# Tuning a nanobody against a YbjN domain protein

The target is a YbjN domain-containing protein from Acidithiobacillus ferrivorans, possibly one domain of a longer chain. The site spans several strands, the helices beside them and nearby loops, mixing aromatic and aliphatic side chains with many acidic ones.

Target sequence: MRLLSEEEITLDVIRDVLKNVCHQVVEEDGSLWVSDESVSVGKKDGDSIVTFSFFIALPEHVDESTVRNVTLHCNDRYMFCKTIARDGYLEMYYQLDVAGGIFAHNIIHSIRRTSKIATGIVERLDALDLLNSGES

The starting binder is a 116-residue nanobody: EVKLVESGGGLVQPGGSLRLSCAASGSISHFFWAGWYRQTPGKQRDLVADIYASGISIYGDSVKGRFTISRDNTKNTVYLQMNSLKPEDTAVYYCYGLSPSPKRYWGQGTQVTVSS

Computed backbone of the complex, before any changes:
């Protein structure tokens, strides 16, 4: 179990931690893509927040009231994550404060939790017919 | 610049099958999710199918049970197997996707025509 100081927690170190536990990780445009969990990992230099993101596709012509209701449903139903509507997708994200340091295993667990919650959201929205374009 | 490239469209008789492929060109290396829309002249695009890197797949109601979306993560390629084709499936099929950065991309489209 590796303890990481706040100063150590960079995307490069996070990438190495994830590769050491056999995750498939690609760096793209200043983020890490953890493809086997479908999670994007971001961290800005100089702050203590690691962000774990999942993007949920929306139908191209979904109306604004449906987007609002879906967003409210996601935020009401699921803990630990925030959901925000973007142009053509929902951004669901979880933020981990690493001020003072954190164990590497907590970063690994946060990725798995984010993936599990996001999968549940996609399956729930599909079951409600909210991810299909305009045809009921 | 990065582009999505579709292939596999064409003319087919009702009841036939086609397989579409979509691959990224340029610097994009992975899709967060990718999929297919289709458009007939004068109408808005309709969802055909989406697939996430994890394999979760969402289908439009009119194609569910007949079409199958899949992906090959080693080739960063998405496939659409279209079976039991109907004249109503005639459209331009567009690949689309979201990169992990995130950024949306659209293909140029490939024509699928189902007629006797």
């Amino acid at each position: 179990m590796r303890l990481l100081s706040e100063e150590e927690i960079t995307l490069d170190v996070i990438r190495d931690v994830l590769k050491n536990v056999c995750h498939q990780v690609v760096e793209e445009d200043g983020s890490l893509w953890v493809s086997d969990e479908s999670v994007s990992v971001g961290k800005k230099d100089g702050d203590s927040i690691v962000t774990f993101s999942f993007f949920i596709a929306l139908p191209e012509h979904v109306d604004e009231s449906t987007v609002r209701n879906v967003t409210l449903h996601c935020n009401d139903r699921y803990m630990f994550c925030k959901t925000i509507a973007r142009d053509g997708y929902l951004e669901m994200y979880y933020q981990l404060d690493v001020a003072g340091g954190i164990f590497a295993h907590n970063i690994i667990h946060s990725i798995r939790r984010t993936s599990k919650i996001a999968t549940g959201i996609v399956e729930r929205l599909d079951a409600l017919d909210l991810l299909n374009s305009g045809e009921s | 610049e990065v582009k999505l490239v579709e292939s596999g469209g064409g003319l087919v008789q009702p009841g036939g099958s086609l397989r579409l492929s979509c691959a990224a060109s340029g610097s994009i290396s992975h899709f967060f999710w990718a999929g297919w829309y289709r458009q007939t002249p004068g109408k808005q695009r309709d969802l055909v199918a989406d697939i996430y890197a994890s394999g979760i797949s969402i289908y439009g109601d009119s194609v569910k049970g007949r079409f199958t979306i899949s992906r090959d993560n080693t080739k960063n390629t998405v496939y659409l197997q279209m079976n039991s084709l109907k004249p109503e499936d005639t459209a331009v099929y567009y690949c689309y996707g979201l990169s992990p950065s995130p950024k949306r991309y659209w293909g140029q489209g490939t024509q699928v025509t189902v007629s006797s």

Numbering runs sequentially along each chain and follows no antibody scheme. Every structure and binding effect here is computed, and none is measured. Each variant changes the incumbent, the best design so far, and is compared with it.

## 1. L98->F

Binder L98, in CDR3, rests against target F55 and Y89. How does a larger, aromatic side chain fare between them?

Result: Predicted binding is reduced. The phenylalanine keeps both partners, but binder W33 and Y37 lose their hydrogen bonds to the target backbone. The rigid ring may be nudging its neighbours out of position.

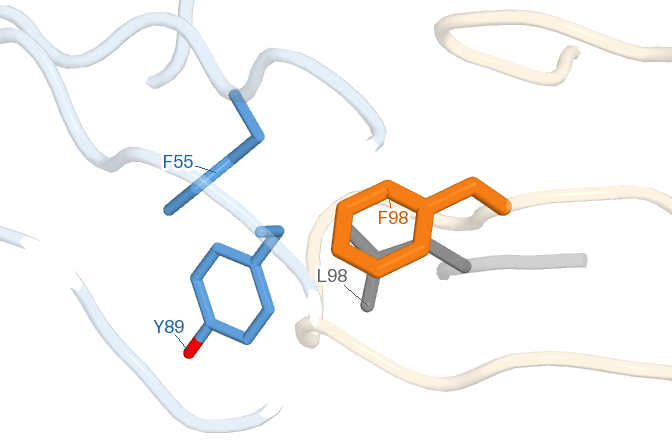
L98->F beside target F55 and Y89, with the old side chain gray, the new one orange and target residues blue. The close-ups each come from a single predicted structure, whose polar contacts are dashed; the discussion ignores those that don't recur across predictions.

## 2. H30->N/W33->F/S54->N

In CDR1, binder H30 lies against target V26 and W33, while binder W33 contacts target F55 and A57 and hydrogen-bonds to the F55 backbone. Binder S54, in CDR2, makes a backbone hydrogen bond to target S38. What happens when all three change?

Result: Predicted binding is greatly improved, and this variant becomes the incumbent. Binder N30 only grazes the target. Binder F33 gives up the hydrogen bond but nestles among target F55, I56, A57 and Y89. Binder N54 meets target E37 and S38 and hydrogen-bonds to S115 and T119. A closer hydrophobic fit and new polar bonds are both plausible causes, though this variant cannot separate them.

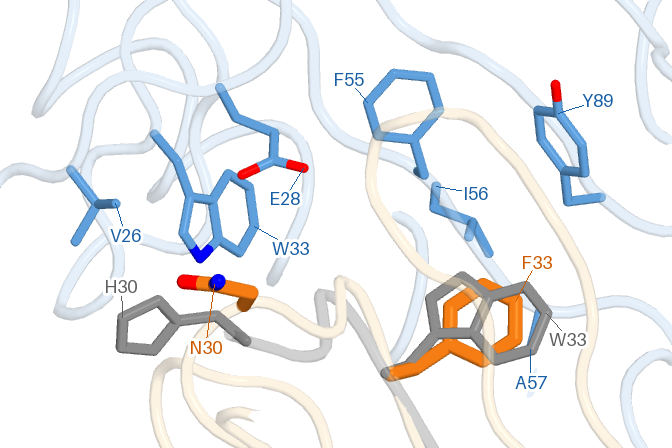
W33->F and H30->N with target V26, E28, W33, F55, I56, A57 and Y89.

## 3. F33->W

Binder F33 sits among target F55, I56, A57 and Y89. What does returning to tryptophan do, with N30 and N54 in place?

Result: The reversal reduces predicted binding. Tryptophan reaches the same residues, without its original hydrogen bond, and binder R45 loses a salt bridge to target E60. The smaller ring seems to fit better, so it probably accounts for some of the previous gain.

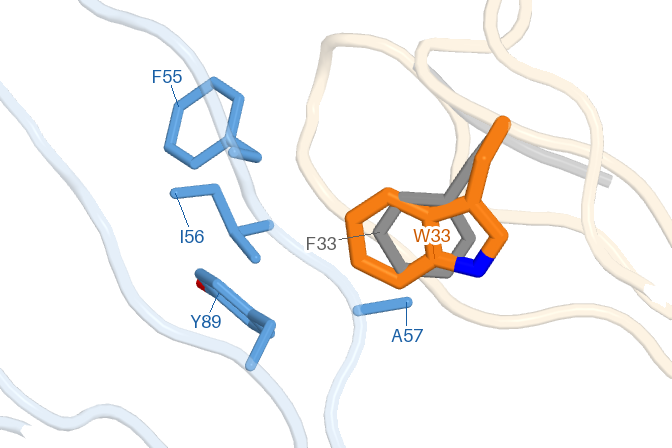
F33->W among target F55, I56, A57 and Y89.

## 4. S29->T/N54->F/L98->R

Binder S29 makes a backbone hydrogen bond to target W33, binder N54 bonds to target S115 and T119, and binder L98 contacts target F55 and Y89. How does the site take a methyl group, a ring and a positive charge at these positions?

Result: Predicted binding is sharply reduced. Binder T29 has no lasting contact, and binder F54 touches target S38 and V122 but lacks the bonds to S115 and T119. Binder R98 hydrogen-bonds to the target D87 backbone, while binder F33 loses target F55, I56 and Y89. Lost polar bonds and a disturbed hydrophobic cluster may both contribute, and no single change can be blamed.

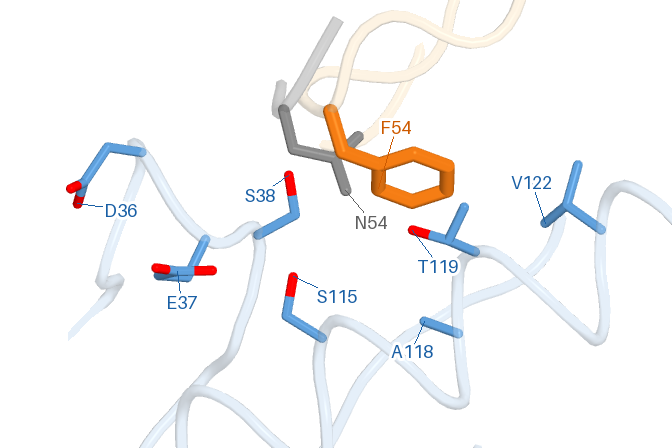
N54->F with target D36, E37, S38, S115, A118, T119 and V122.

## 5. I56->G/P102->R/R104->Q

Binder I56, in CDR2, leans on target T119. In CDR3, binder P102 touches target Y89, and binder R104 forms a salt bridge with target D87. What comes of removing the first side chain and moving the positive charge along CDR3?

Result: This combination reduces predicted binding. Binder R102 finds a salt bridge with target E91, and Q104 hydrogen-bonds to the target D87 backbone. However, G56 hardly reaches the target, and binder Y37 and R45 both let go of target E60. The new salt bridge apparently cannot offset these losses.

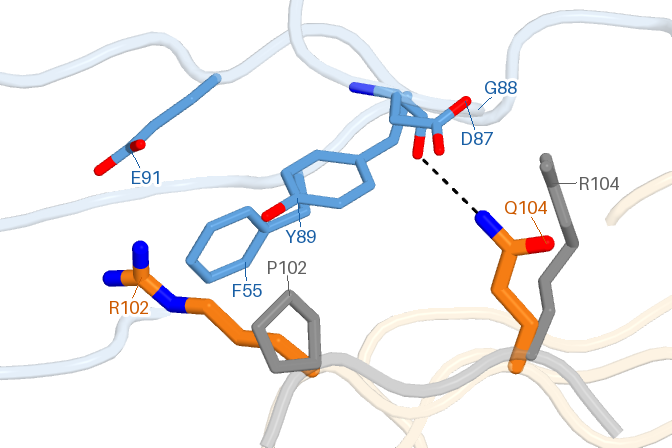
P102->R and R104->Q near target F55, D87, G88, Y89 and E91.

## 6. F32->L

Binder F32, in CDR1, lies against target W33 and F55. How does an aliphatic side chain compare with the ring?

Result: With leucine, predicted binding is reduced. The same partners remain, so the local contacts do not explain the drop. Binder S29 loses its bond to target W33 and binder K64 its salt bridge to target D126, which suggests a subtle shift in seating.

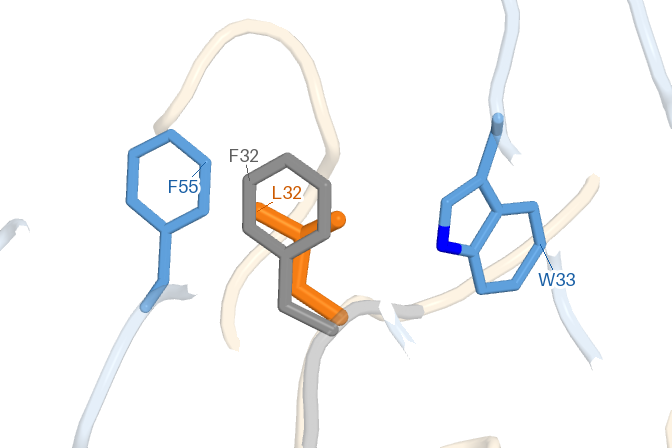
F32->L against target W33 and F55.

## 7. Y52->F

Binder Y52, in CDR2, contacts target F54, I56 and V122 and hydrogen-bonds to the target A57 backbone. What is the effect of removing its hydroxyl?

Result: Predicted binding is greatly reduced, and the model cannot place the binder reliably, so no new contacts can be described. The hydroxyl probably anchors the ring by satisfying a backbone polar group in otherwise hydrophobic surroundings.

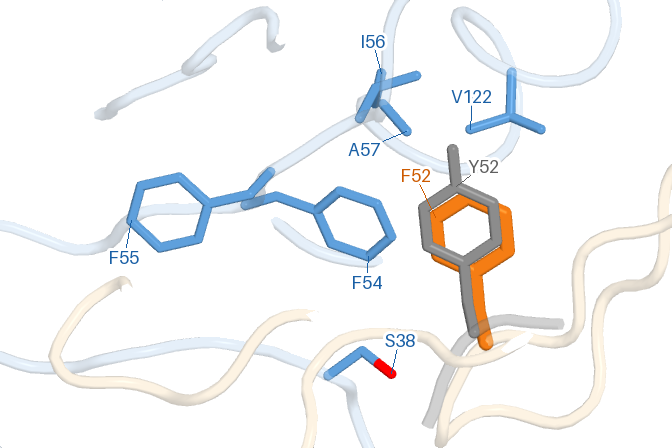
Y52->F with target S38, F54, F55, I56, A57 and V122.

## 8. F33->L/Y59->H

Binder F33 contacts target F55, I56, A57 and Y89, whereas binder Y59, in CDR2, only brushes target D126 and N132. How do smaller residues do at both positions?

Result: Predicted binding is essentially unchanged, and the incumbent stays. Binder L33 keeps only target A57, H59 makes no stable contact, and binder I56 picks up target V122 and E123. The contacts do not readily explain the tie. Position 33 may tolerate a smaller hydrophobic residue better than a larger one, though the second change could mask a cost.

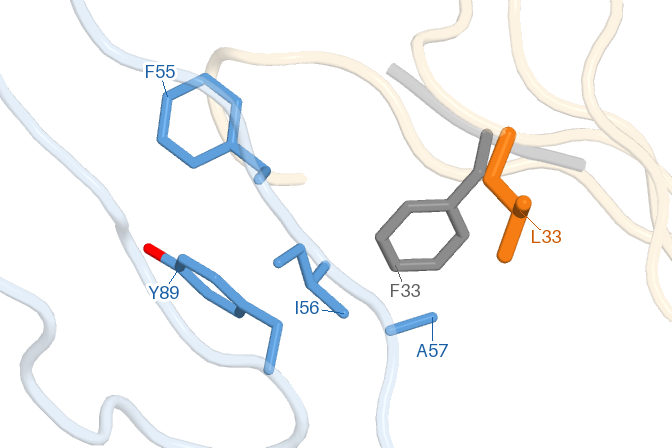
F33->L beside target F55, I56, A57 and Y89.

## 9. I58->F

Binder I58, in CDR2, sits against target V122, D126 and L131. What does an aromatic ring do here?

Result: The change brings a large reduction in predicted binding. Phenylalanine retains only target D126, losing both hydrophobic partners, and binder L47 loses its backbone hydrogen bond to target S133. The space likely suits a compact, branched side chain better than a broad, flat one.

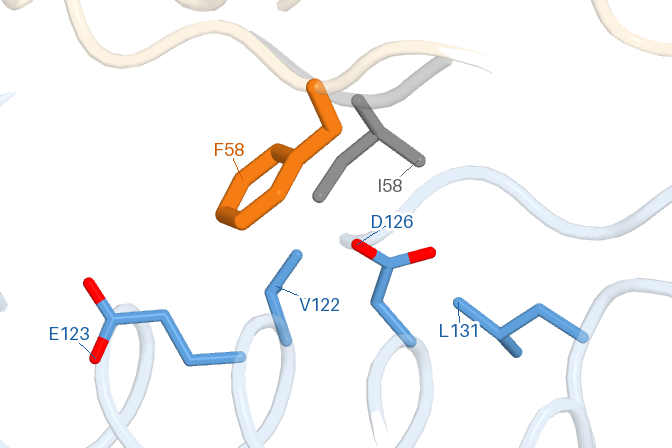
I58->F with target V122, E123, D126 and L131.

## 10. F32->P

Binder F32 still rests on target W33 and F55. How does proline, whose ring closes onto the backbone, fare in its place?

Result: Predicted binding is improved, making this the incumbent. Proline keeps both partners, and its backbone hydrogen-bonds to target S38. Since leucine does worse with the same partners, simply shrinking the side chain is an unlikely explanation. Proline may instead hold CDR1 in a favorable shape.

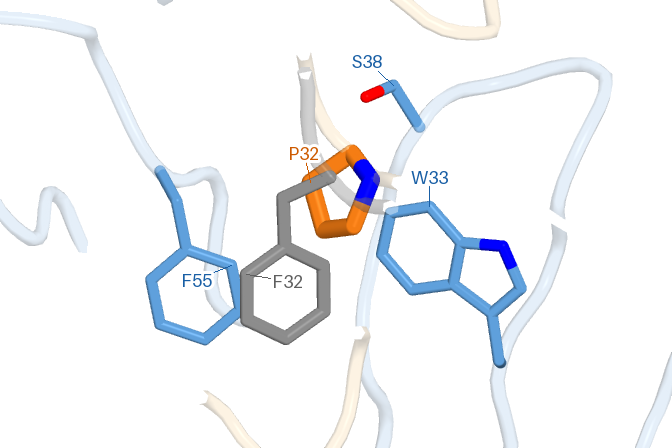
F32->P with target W33, S38 and F55.

## 11. I56->V

In the incumbent, binder I56 touches target E123. What follows from trimming it by one carbon?

Result: Predicted binding is about the same, so isoleucine stays. Valine contacts target T119 instead, and binder I58 loses touch with target L131. Position 56 appears able to settle against different parts of this helix at little cost.

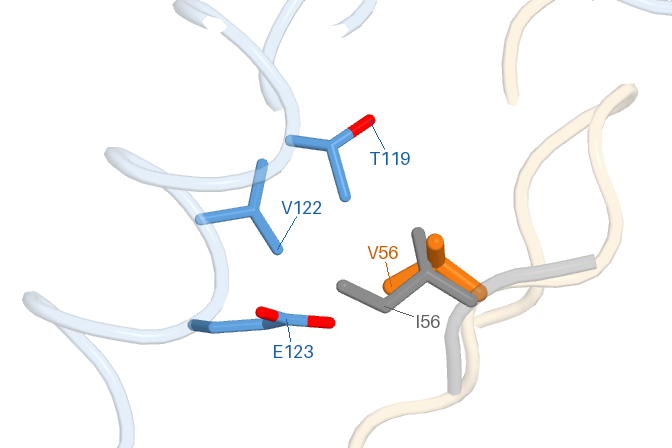
I56->V near target T119, V122 and E123.

## 12. P102->L/R104->Y

Binder P102 now contacts target F55 and Y89, and binder R104 pairs with target D87. What happens with leucine in place of the proline and an aromatic ring in place of the charge?

Result: The pair improves predicted binding and is carried forward. Binder L102 rests on target F55, while Y104 lies against target G88 and Y89 and hydrogen-bonds to the G88 backbone. Covering this surface may be worth more than a salt bridge that competes with water, but neither change is tested alone.

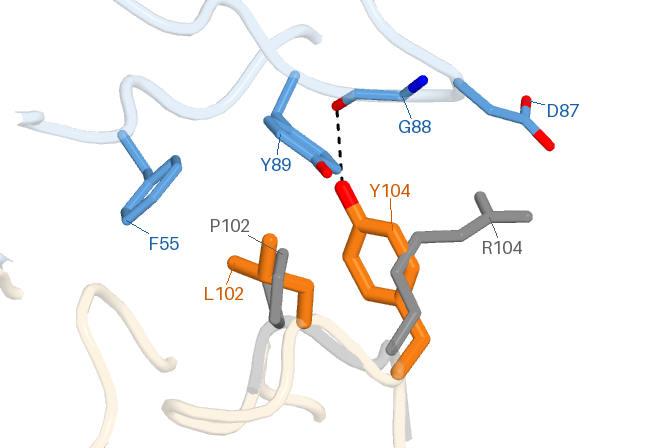
R104->Y and P102->L with target F55, D87, G88 and Y89.

## 13. Y96->H

Binder Y96, at the base of CDR3, makes only glancing contact with target A57. How does a smaller, more polar ring compare?

Result: Predicted binding is effectively unchanged, and tyrosine is kept. Histidine has no persistent target contact, consistent with a marginal position. Binder Y104 also loses its G88 bond and Y89 contact on the target, which cautions against giving those interactions too much weight.

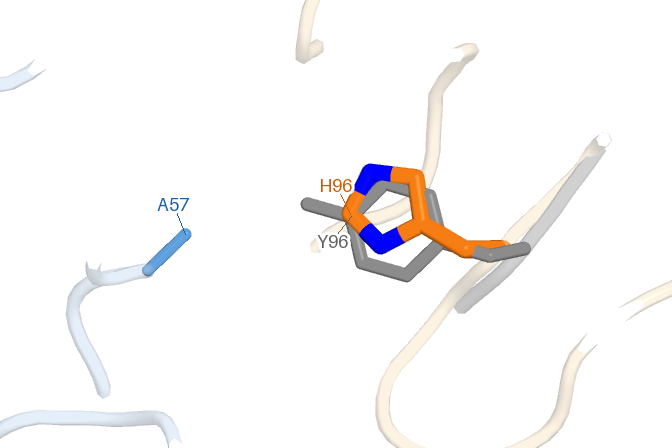
Y96->H near target A57.

## 14. P100->I

Binder P100, in CDR3, lies on target E28 and W33. What does a branched hydrophobic side chain do there?

Result: Isoleucine improves predicted binding and joins the incumbent. It keeps the same partners, while binder S29 regains its backbone hydrogen bond to target W33 and binder A53 comes to rest on that residue. Isoleucine may cover the tryptophan ring more fully, or free CDR3 to settle around it.

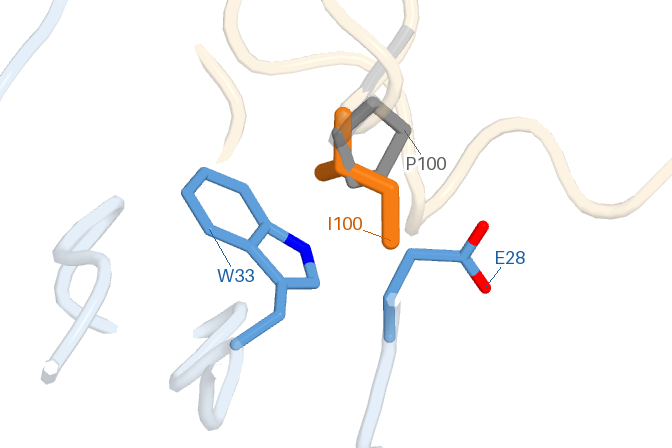
P100->I against target E28 and W33.

## 15. F33->P/Y52->F

Binder F33 contacts target F55, I56, A57 and Y89, and binder Y52 contacts target F54, I56 and V122 while bonding to the A57 backbone. How does the present incumbent respond to changing both?

Result: Predicted binding is greatly reduced, with no dependable model of the complex. Y52->F has this effect alone in an earlier design, so the missing hydroxyl may be explanation enough. The proline's own effect is unknown.

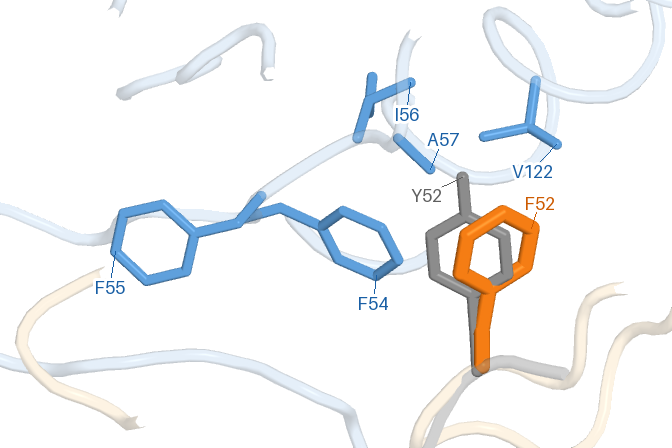
Y52->F with target F54, F55, I56, A57 and V122, the variant laid onto the earlier design's pose.

## What this target wants from a binder

The best design is variant 14, carrying H30->N/F32->P/W33->F/S54->N/P100->I/P102->L/R104->Y. Its predicted binding is greatly improved over the start, and its interface is modelled with confidence.

Final sequence: EVKLVESGGGLVQPGGSLRLSCAASGSISNFPFAGWYRQTPGKQRDLVADIYANGISIYGDSVKGRFTISRDNTKNTVYLQMNSLKPEDTAVYYCYGLSISLKYYWGQGTQVTVSS

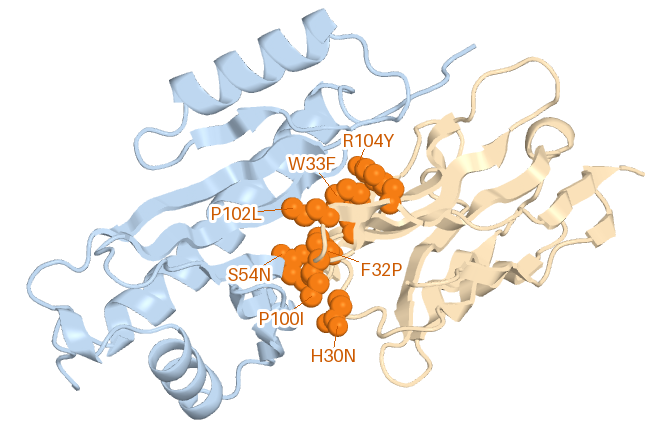
The final complex, with the target pale blue, the binder pale orange and side chains that differ from the start as orange spheres.

In CDR2, the predictions favor tyrosine at binder position 52, bonding to the target A57 backbone, and a compact isoleucine at 58, against target V122 and L131. Asparagine at 54, though never tested alone, supplies polar bonds to target S115 and T119.

Over the target's exposed W33, F55 and Y89, they favor hydrophobic side chains of moderate size: proline at binder position 32, phenylalanine at 33, leucine at 98 and isoleucine at 100. Leucine at 102 and tyrosine at 104 are favored as a pair. Binder positions 56 and 96 tolerate the modest changes tried.

The predictions argue most strongly against removing the hydroxyl at binder position 52 or placing phenylalanine at 58. They also disfavor leucine at 32, tryptophan at 33 and phenylalanine at 98. Although the site is acidic, both variants that introduce an arginine into CDR3 fare worse, each alongside other changes. Overall, the predictions favor close fit and well-placed hydrogen bonds over added bulk.